# Side-chain replacements in a minibinder for a Cytophagales response regulator

A cysteine, set in a helix beside a phenylalanine and a leucine, distinguished the binding site on this target, a response regulator from Cytophagales (possibly a single domain of it). A 64-residue minibinder was altered one replacement at a time, each mutant being compared with the current lead. All structures and binding effects came from model predictions, and experiments might show otherwise.

Target sequence: MPSSNRLLNSPSLQRKISVFIVDDDEDDRQFIHRAFQNVGAKHQIVQFEDGEQLMESLIGRSDSAEKIARCALIILDVNMHRMSGIEVLNAIKSNDLLKHIPTVMLSTSIEEDLVQTAYQMGANGYLQKPNLMDDYNHLVISMQACFLEVPSVRWSTLV

Starting binder: MKFRVRMKLPIRSAGGSSPSTILVDKEMTVEELVAFLREVAREQGWSPEEAREKFKGIQLLFVR

Co-folded model of the target and the binder:
């Protein structure tokens, strides 16, 4: 994960993985967080109000390497007031320490040109924000399956 | 719930020694997506950690 193992001191990746939510709407952040809780996710959920807050957390701090190594997914709102989601995506994917982290865009509407731009910049997804909590649960399950945990649920039925 | 999903998967074919990328572009339910990814990981013999690394490059498209 990080290019250097100095800060991790080469123990196995035993630390809990995390998911970052970047969205300037507190209600939307809470819906996503609740969706992770509803589906029984054990990952740490860290919320940010904007891209500056995100970048300040990840860059130039004594714990930056550890935070980056543990972050398995960034869920990024497209329509934010100060720094648009596309601008934040560009900052993430232009940074050699961050560009490997899967980043999924969420938007209230789907515009084809913007979708194409996001994928050209390295986004791993571009999904429409749903209106219902059950649909948030399904959305989170899909991202979880792709980026967070191995789908090994069958082991739970082998007993 | 259904949504359109497009994926690029780095898989090794039965006769191939090196992985190739296949494109999957179809509508799936959440259950279908989970089952599909589980089956790919099983067929490829990926450990949980390997699967997460291999799936890092997947692009999900949800376009209306």
């Amino acid at each position: 994960m990080p290019s250097s193992n100095r800060l991790l001191n080469s123990p196995s990746l035993q630390r809990k993985i995390s998911v970052f939510i970047v969205d300037d709407d507190e209600d939307d952040r809470q819906f996503i967080h609740r969706a992770f809780q509803n589906v029984g996710a054990k990952h740490q959920i860290v919320q940010f109000e904007d891209g500056e807050q995100l970048m300040e957390s990840l860059i130039g701090r004594s714990d930056s390497a550890e935070k980056i190594a543990r972050c398995a997914l960034i869920i990024l709102d497209v329509n934010m007031h100060r720094m648009s989601g596309i601008e934040v995506l560009n900052a993430i994917k232009s940074n050699d320490l961050l560009k490997h982290i899967p980043t999924v865009m969420l938007s209230t509407s789907i515009e084809e040109d913007l979708v194409q731009t996001a994928y050209q910049m390295g986004a791993n997804g571009y999904l429409q924000k749903p209106n219902l909590m059950d649909d948030y649960n399904h959305l989170v399950i899909s991202m979880q399956a792709c980026f967070l945990e191995v789908p090994s649920v069958r082991w739970s039925t082998l007993v | 719930m259904k949504f359109r999903v497009r994926m690029k998967l780095p898989i090794r074919s039965a006769g191939g020694s090196s992985p190739s990328t296949i494109l999957v572009d179809k509508e799936m339910t959440v259950e279908e997506l989970v089952a599909f990814l589980r089956e790919v990981a099983r067929e490829q013999g990926w450990s949980p950690e390997e699967a997460r690394e291999k799936f890092k490059g997947i692009q999900l498209l949800f376009v209306r």

Residues numbered above 64 belong to the target, and the others to the binder unless stated.

## V30L

The V30L mutant was a much poorer predicted binder. In the binder's first helix, V30 had rested against the target's H138 and I141. With leucine the complex could not be modelled reliably, suggesting little room for a longer side chain.

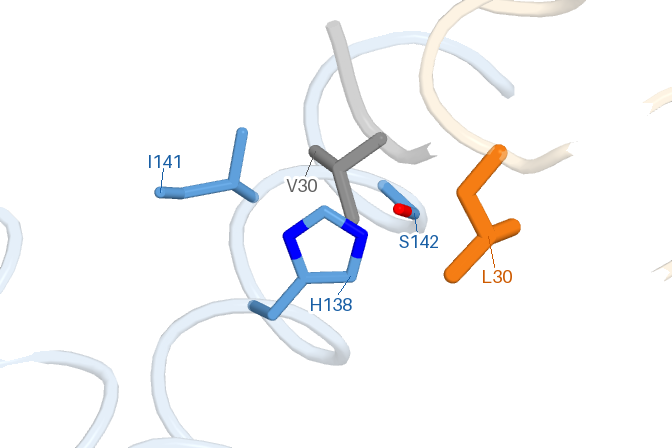
V30L near target H138, I141 and S142, with the old side chain gray, the new one orange and target residues blue. Only one of the repeated predictions is pictured each time, with dashes for its possible hydrogen bonds; the text goes by what most predictions agree on, which may be fewer bonds.

## A51F

A51F brought a large predicted loss. The alanine, in the second helix, had made no consistent contact with the target, and the mutant's placement was uncertain. An aromatic ring may have crowded the interface or the binder's own fold.

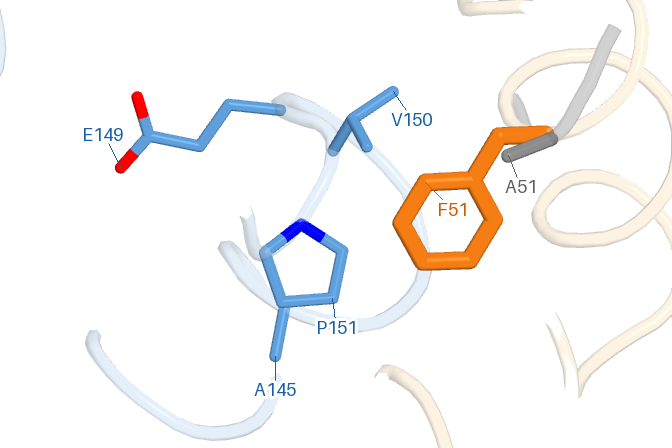
A51F laid onto the earlier design's pose, near target A145, E149, V150 and P151.

## L33I

Predicted binding was weaker with L33I. From the first helix, leucine had lain against the target's S142 and C146, whereas isoleucine gave no dependable binding mode. The two are equally large, so branching nearer the backbone probably spoiled the fit.

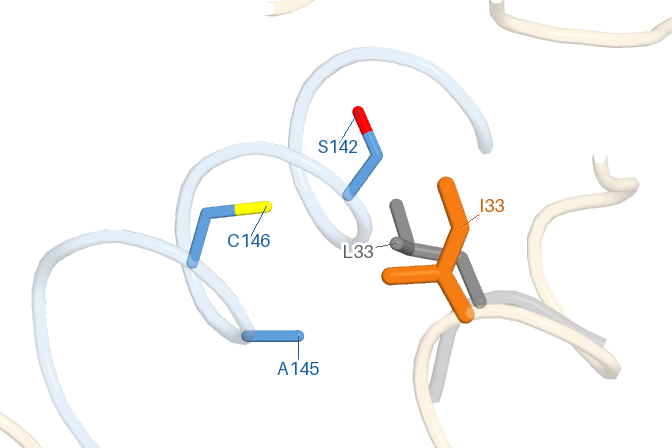
L33I beside target S142, A145 and C146.

## R38M

R38M left predicted affinity about the same, and was not retained. This first-helix arginine had hydrogen-bonded to the backbone of the target's P151 while lying near the like-charged R154. Methionine simply leaned on P151, so relief from repulsion may have offset the lost bond.

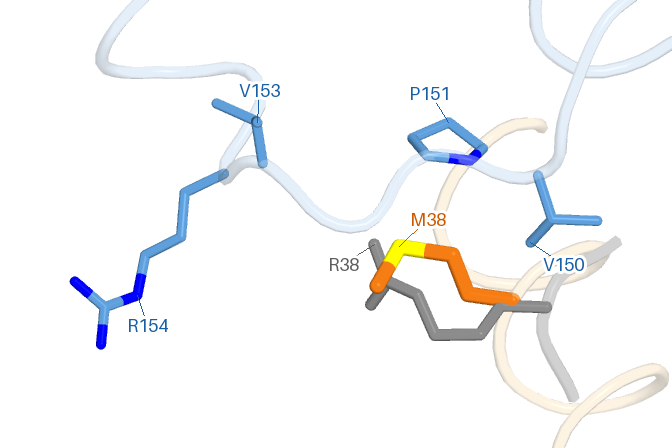
R38M near target V150, P151, V153 and R154.

## P48W

P48W was expected to reduce affinity. The proline, in the second helix, had no persistent partner on the target, and the tryptophan mutant could not be positioned with confidence. The contacts left this result unexplained.

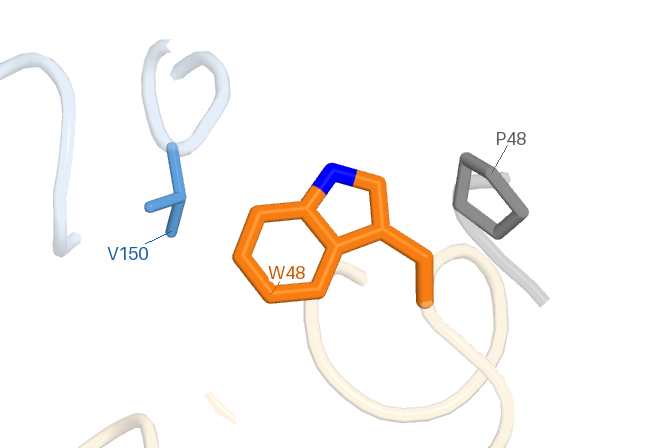
P48W near target V150.

## K56D

Predicted affinity decreased sharply with K56D. In the second helix, K56 had touched the target's P102 and formed a backbone hydrogen bond to N124. Aspartate, short and oppositely charged, yielded no trustworthy model of the complex.

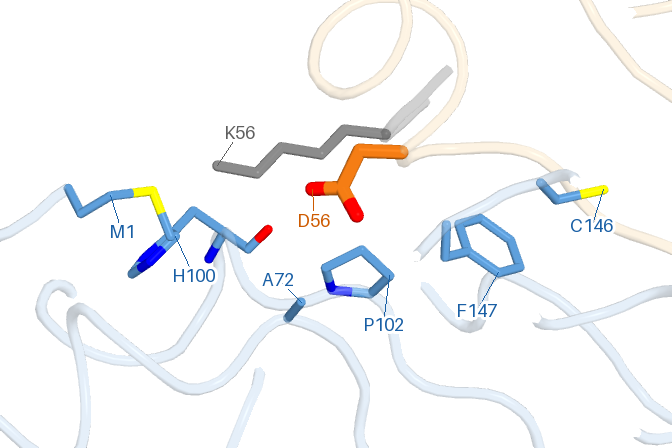
K56D laid onto the earlier design's pose, near target residues including H100, P102 and F147.

## K56V

The K56V mutant was a poorer predicted binder. Its arrangement on the target was also uncertain. Valine and aspartate both retain the backbone that bonded to N124, so lysine's reach, charge or better helix propensity may have mattered.

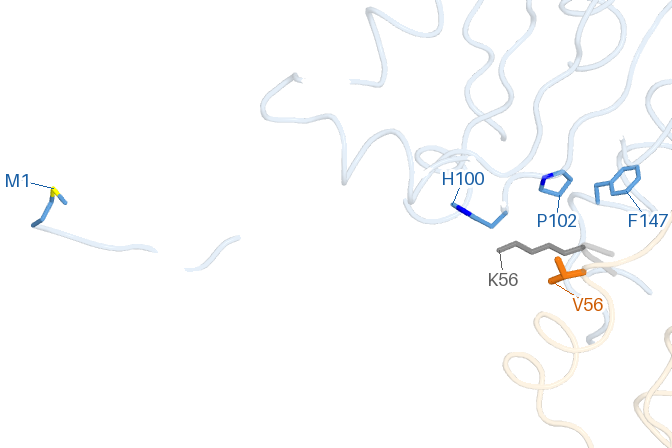
K56V near the target's M1, H100, P102 and F147.

## G16S

G16S produced a predicted gain and became the current lead. Neither glycine nor serine at this loop position consistently touched the target. Serine might have restrained the loop, but the contacts offered no explanation.

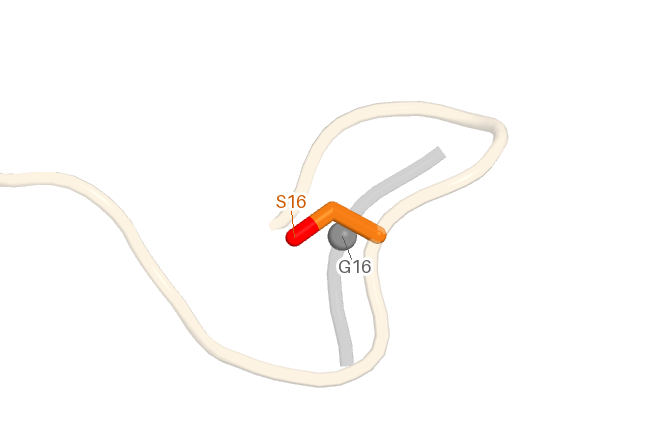
G16S with the old binder laid onto the new pose, and no target residue close enough to be drawn.

## L33I with S16 in place

Repeated on the new lead, L33I made predicted binding much weaker. Leucine had sat against the target's S142 and C146, but isoleucine only grazed A145 and C146, and the binder's M1 lost contact with L139. This again suggested a need for leucine's shape.

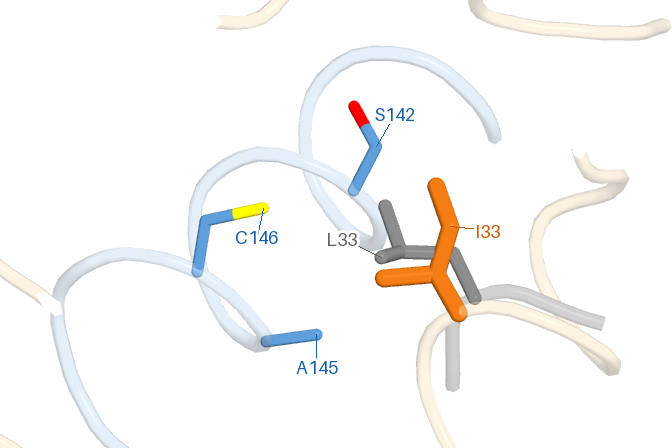
L33I in the S16 background, beside target S142, A145 and C146.

## F3V

With F3V, predicted affinity decreased. From the first strand, phenylalanine had covered the target's L127, L139 and S142, a largely nonpolar patch that valine was apparently too short to reach. A new backbone hydrogen bond between the binder's F62 and Y126 did not compensate.

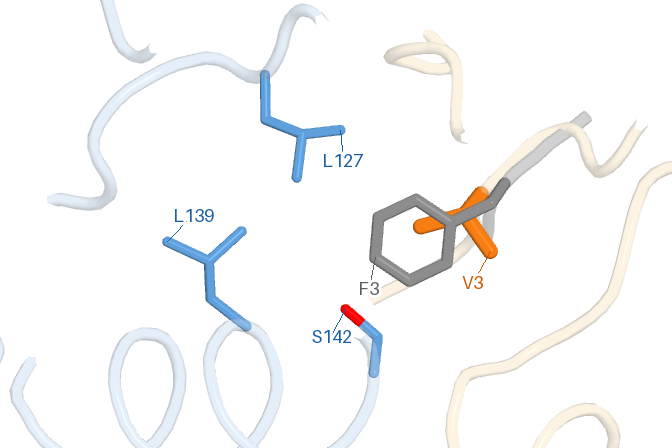
F3V near target L127, L139 and S142.

## E31S

E31S led to a predicted loss. Glutamate, in the first helix, had lain against the target's W155, probably using its methylene groups to meet the ring. Serine kept no regular contact, although the binder's R38 settled against P151.

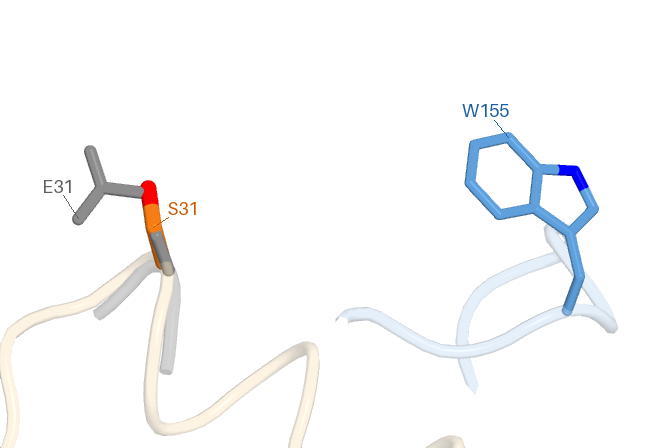
E31S beside target W155.

## F55W

F55W was expected to reduce affinity greatly. This second-helix phenylalanine had only brushed the target's A145, C146, F147 and V150. Tryptophan left the binding mode unresolved, perhaps because the larger ring did not fit between binder and target.

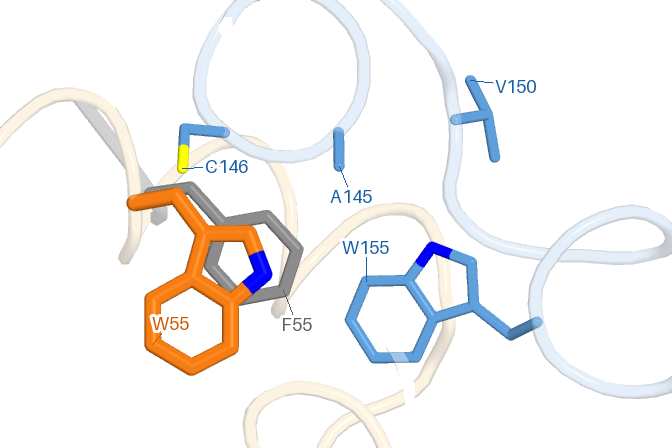
F55W near target A145, C146, V150 and W155.

## L61V

Predicted binding was weaker for L61V. Both side chains, on the third strand, met the target's Y119. Elsewhere the binder's I58 lost contact with F147 while R38 gained packing against P151, so the shorter residue may have shifted how the binder sat.

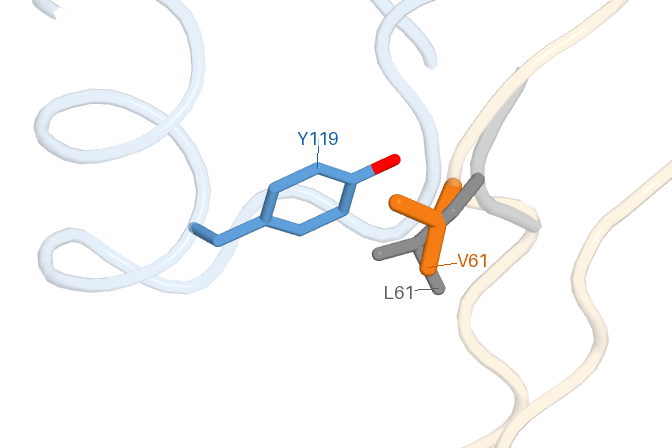
L61V beside target Y119.

## L60K

The L60K mutant was a far poorer predicted binder. On the third strand, L60 had hydrogen-bonded through its backbone to the target's Y119 and N124, with its side chain against C146. No reliable complex emerged with lysine, plausibly because it brought a charge into a nonpolar contact.

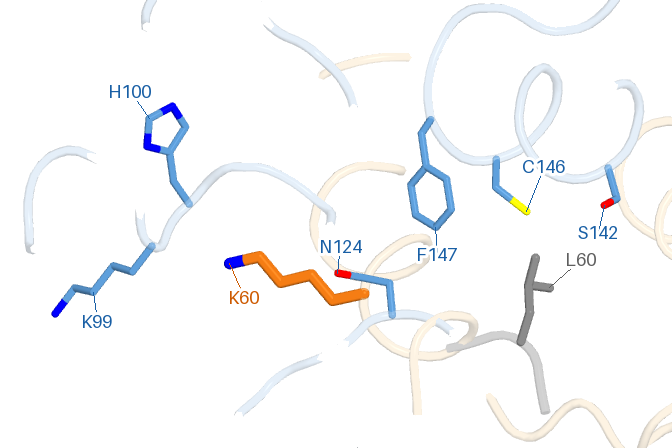
L60K laid onto the earlier design's pose, near target residues including N124, S142, C146 and F147.

## I58T

I58T was expected to enhance affinity, and joined S16 in the current lead. In the loop before the third strand, threonine kept isoleucine's backbone hydrogen bond to the target's N124 and its contacts with C146 and F147. A smaller, more polar residue may have suited the spot, but the unchanged contacts did not show why.

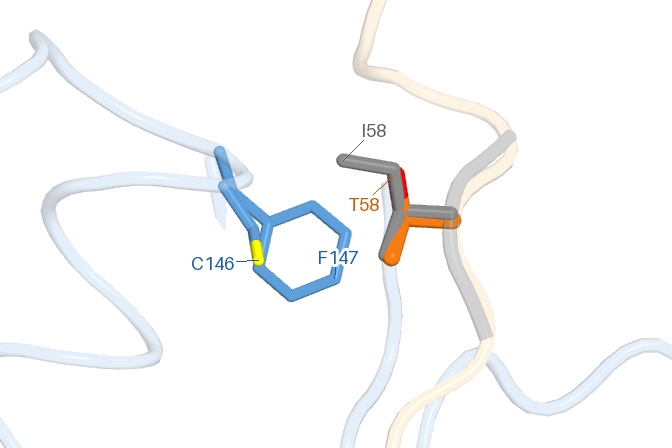
I58T beside target C146 and F147.

## V30E

V30E caused a large predicted loss. Glutamate kept valine's contacts with the target's H138 and I141 and added a hydrogen bond to H138, but the neighbouring binder residue E31 lost contact with W155. As with leucine, extra length may have been the problem, here compounded by partly burying a charge.

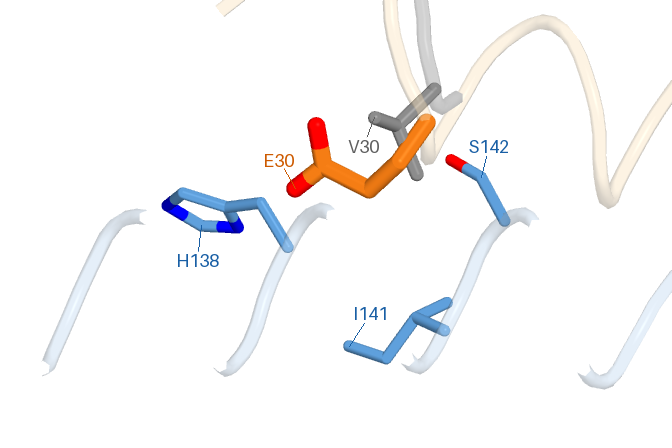
V30E near target H138, I141 and S142.

## F62Q

Predicted affinity increased with F62Q, which was carried forward. In the binder's C-terminal loop, phenylalanine had rested on the target's L127 and Q128. Glutamine instead hydrogen-bonded to the backbone of Q128, suggesting that an amide suited this polar edge better than a ring.

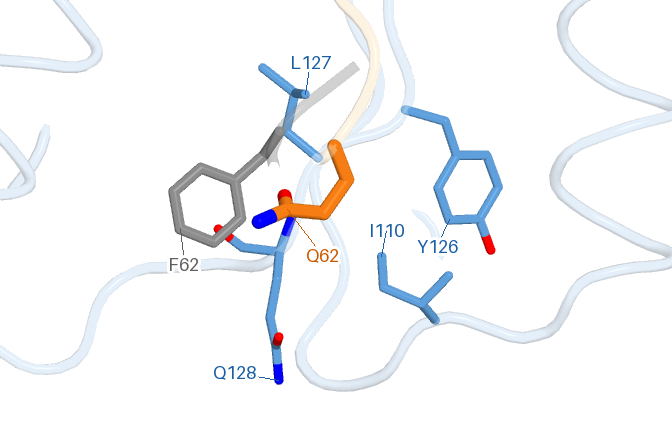
F62Q near target I110, Y126, L127 and Q128.

## L60V

The L60V mutant was a poorer predicted binder. Valine preserved the backbone hydrogen bonds to the target's Y119 and N124, but touched F147 instead of S142 and C146, and the binder's F3 lost contact with L139. Together with L60K, this suggested a need for both leucine's reach and its nonpolar character.

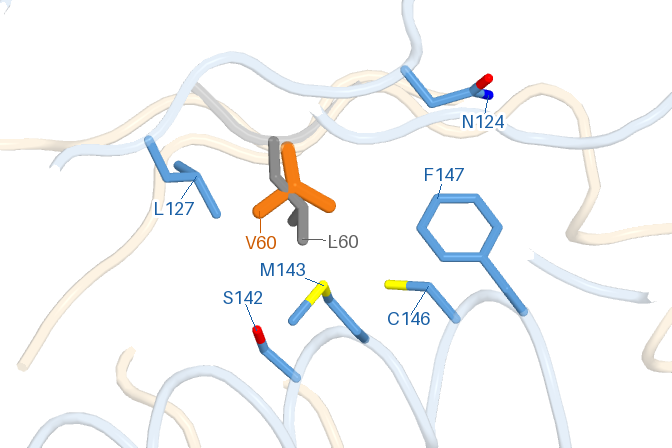
L60V near target residues including N124, S142, C146 and F147.

## The resulting design

The best design combined G16S, I58T and F62Q. It was a far better predicted binder than the starting sequence, and its interface was modelled with confidence.

Final binder: MKFRVRMKLPIRSAGSSSPSTILVDKEMTVEELVAFLREVAREQGWSPEEAREKFKGTQLLQVR

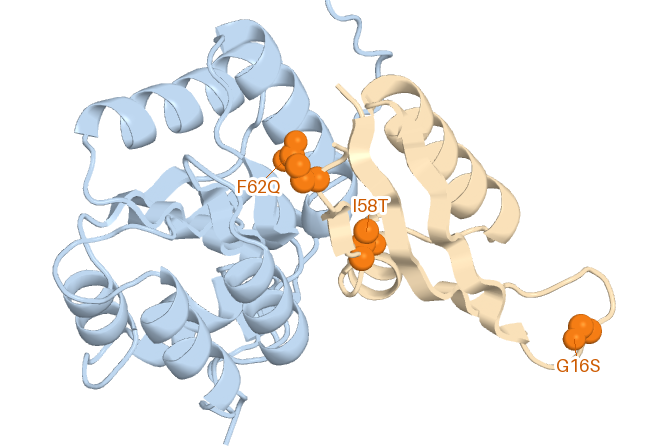
The whole final complex, with the target pale blue, the binder pale orange and side chains that differ from the start as orange spheres.

## What the predictions favored

The predictions favored closely fitted nonpolar side chains along the target helix bearing C146. These were leucines at binder positions 33 and 60 against S142 and C146, a compact valine at 30 against H138 and I141, and phenylalanine at 3 over L127 and L139. The binder's L37 and R52 extended this surface to A145, F147 and L148, though neither was varied.

Beside that patch, the backbones of binder residues 56, 58 and 60 hydrogen-bonded to the target's N124, and that of 60 also to Y119. The preferred side chains here were lysine at 56, threonine at 58 and leucine at 61. At the margins, the models favored glutamine at 62 for the backbone of Q128, glutamate over serine at 31 near W155, and serine at 16 away from the interface. Position 38 accepted arginine or methionine.

The changes to avoid, by these predictions, were greater bulk at 30, 48, 51 or 55, shorter side chains at 3, 31, 56, 60 or 61, isoleucine at 33, and charge at 30 or 60.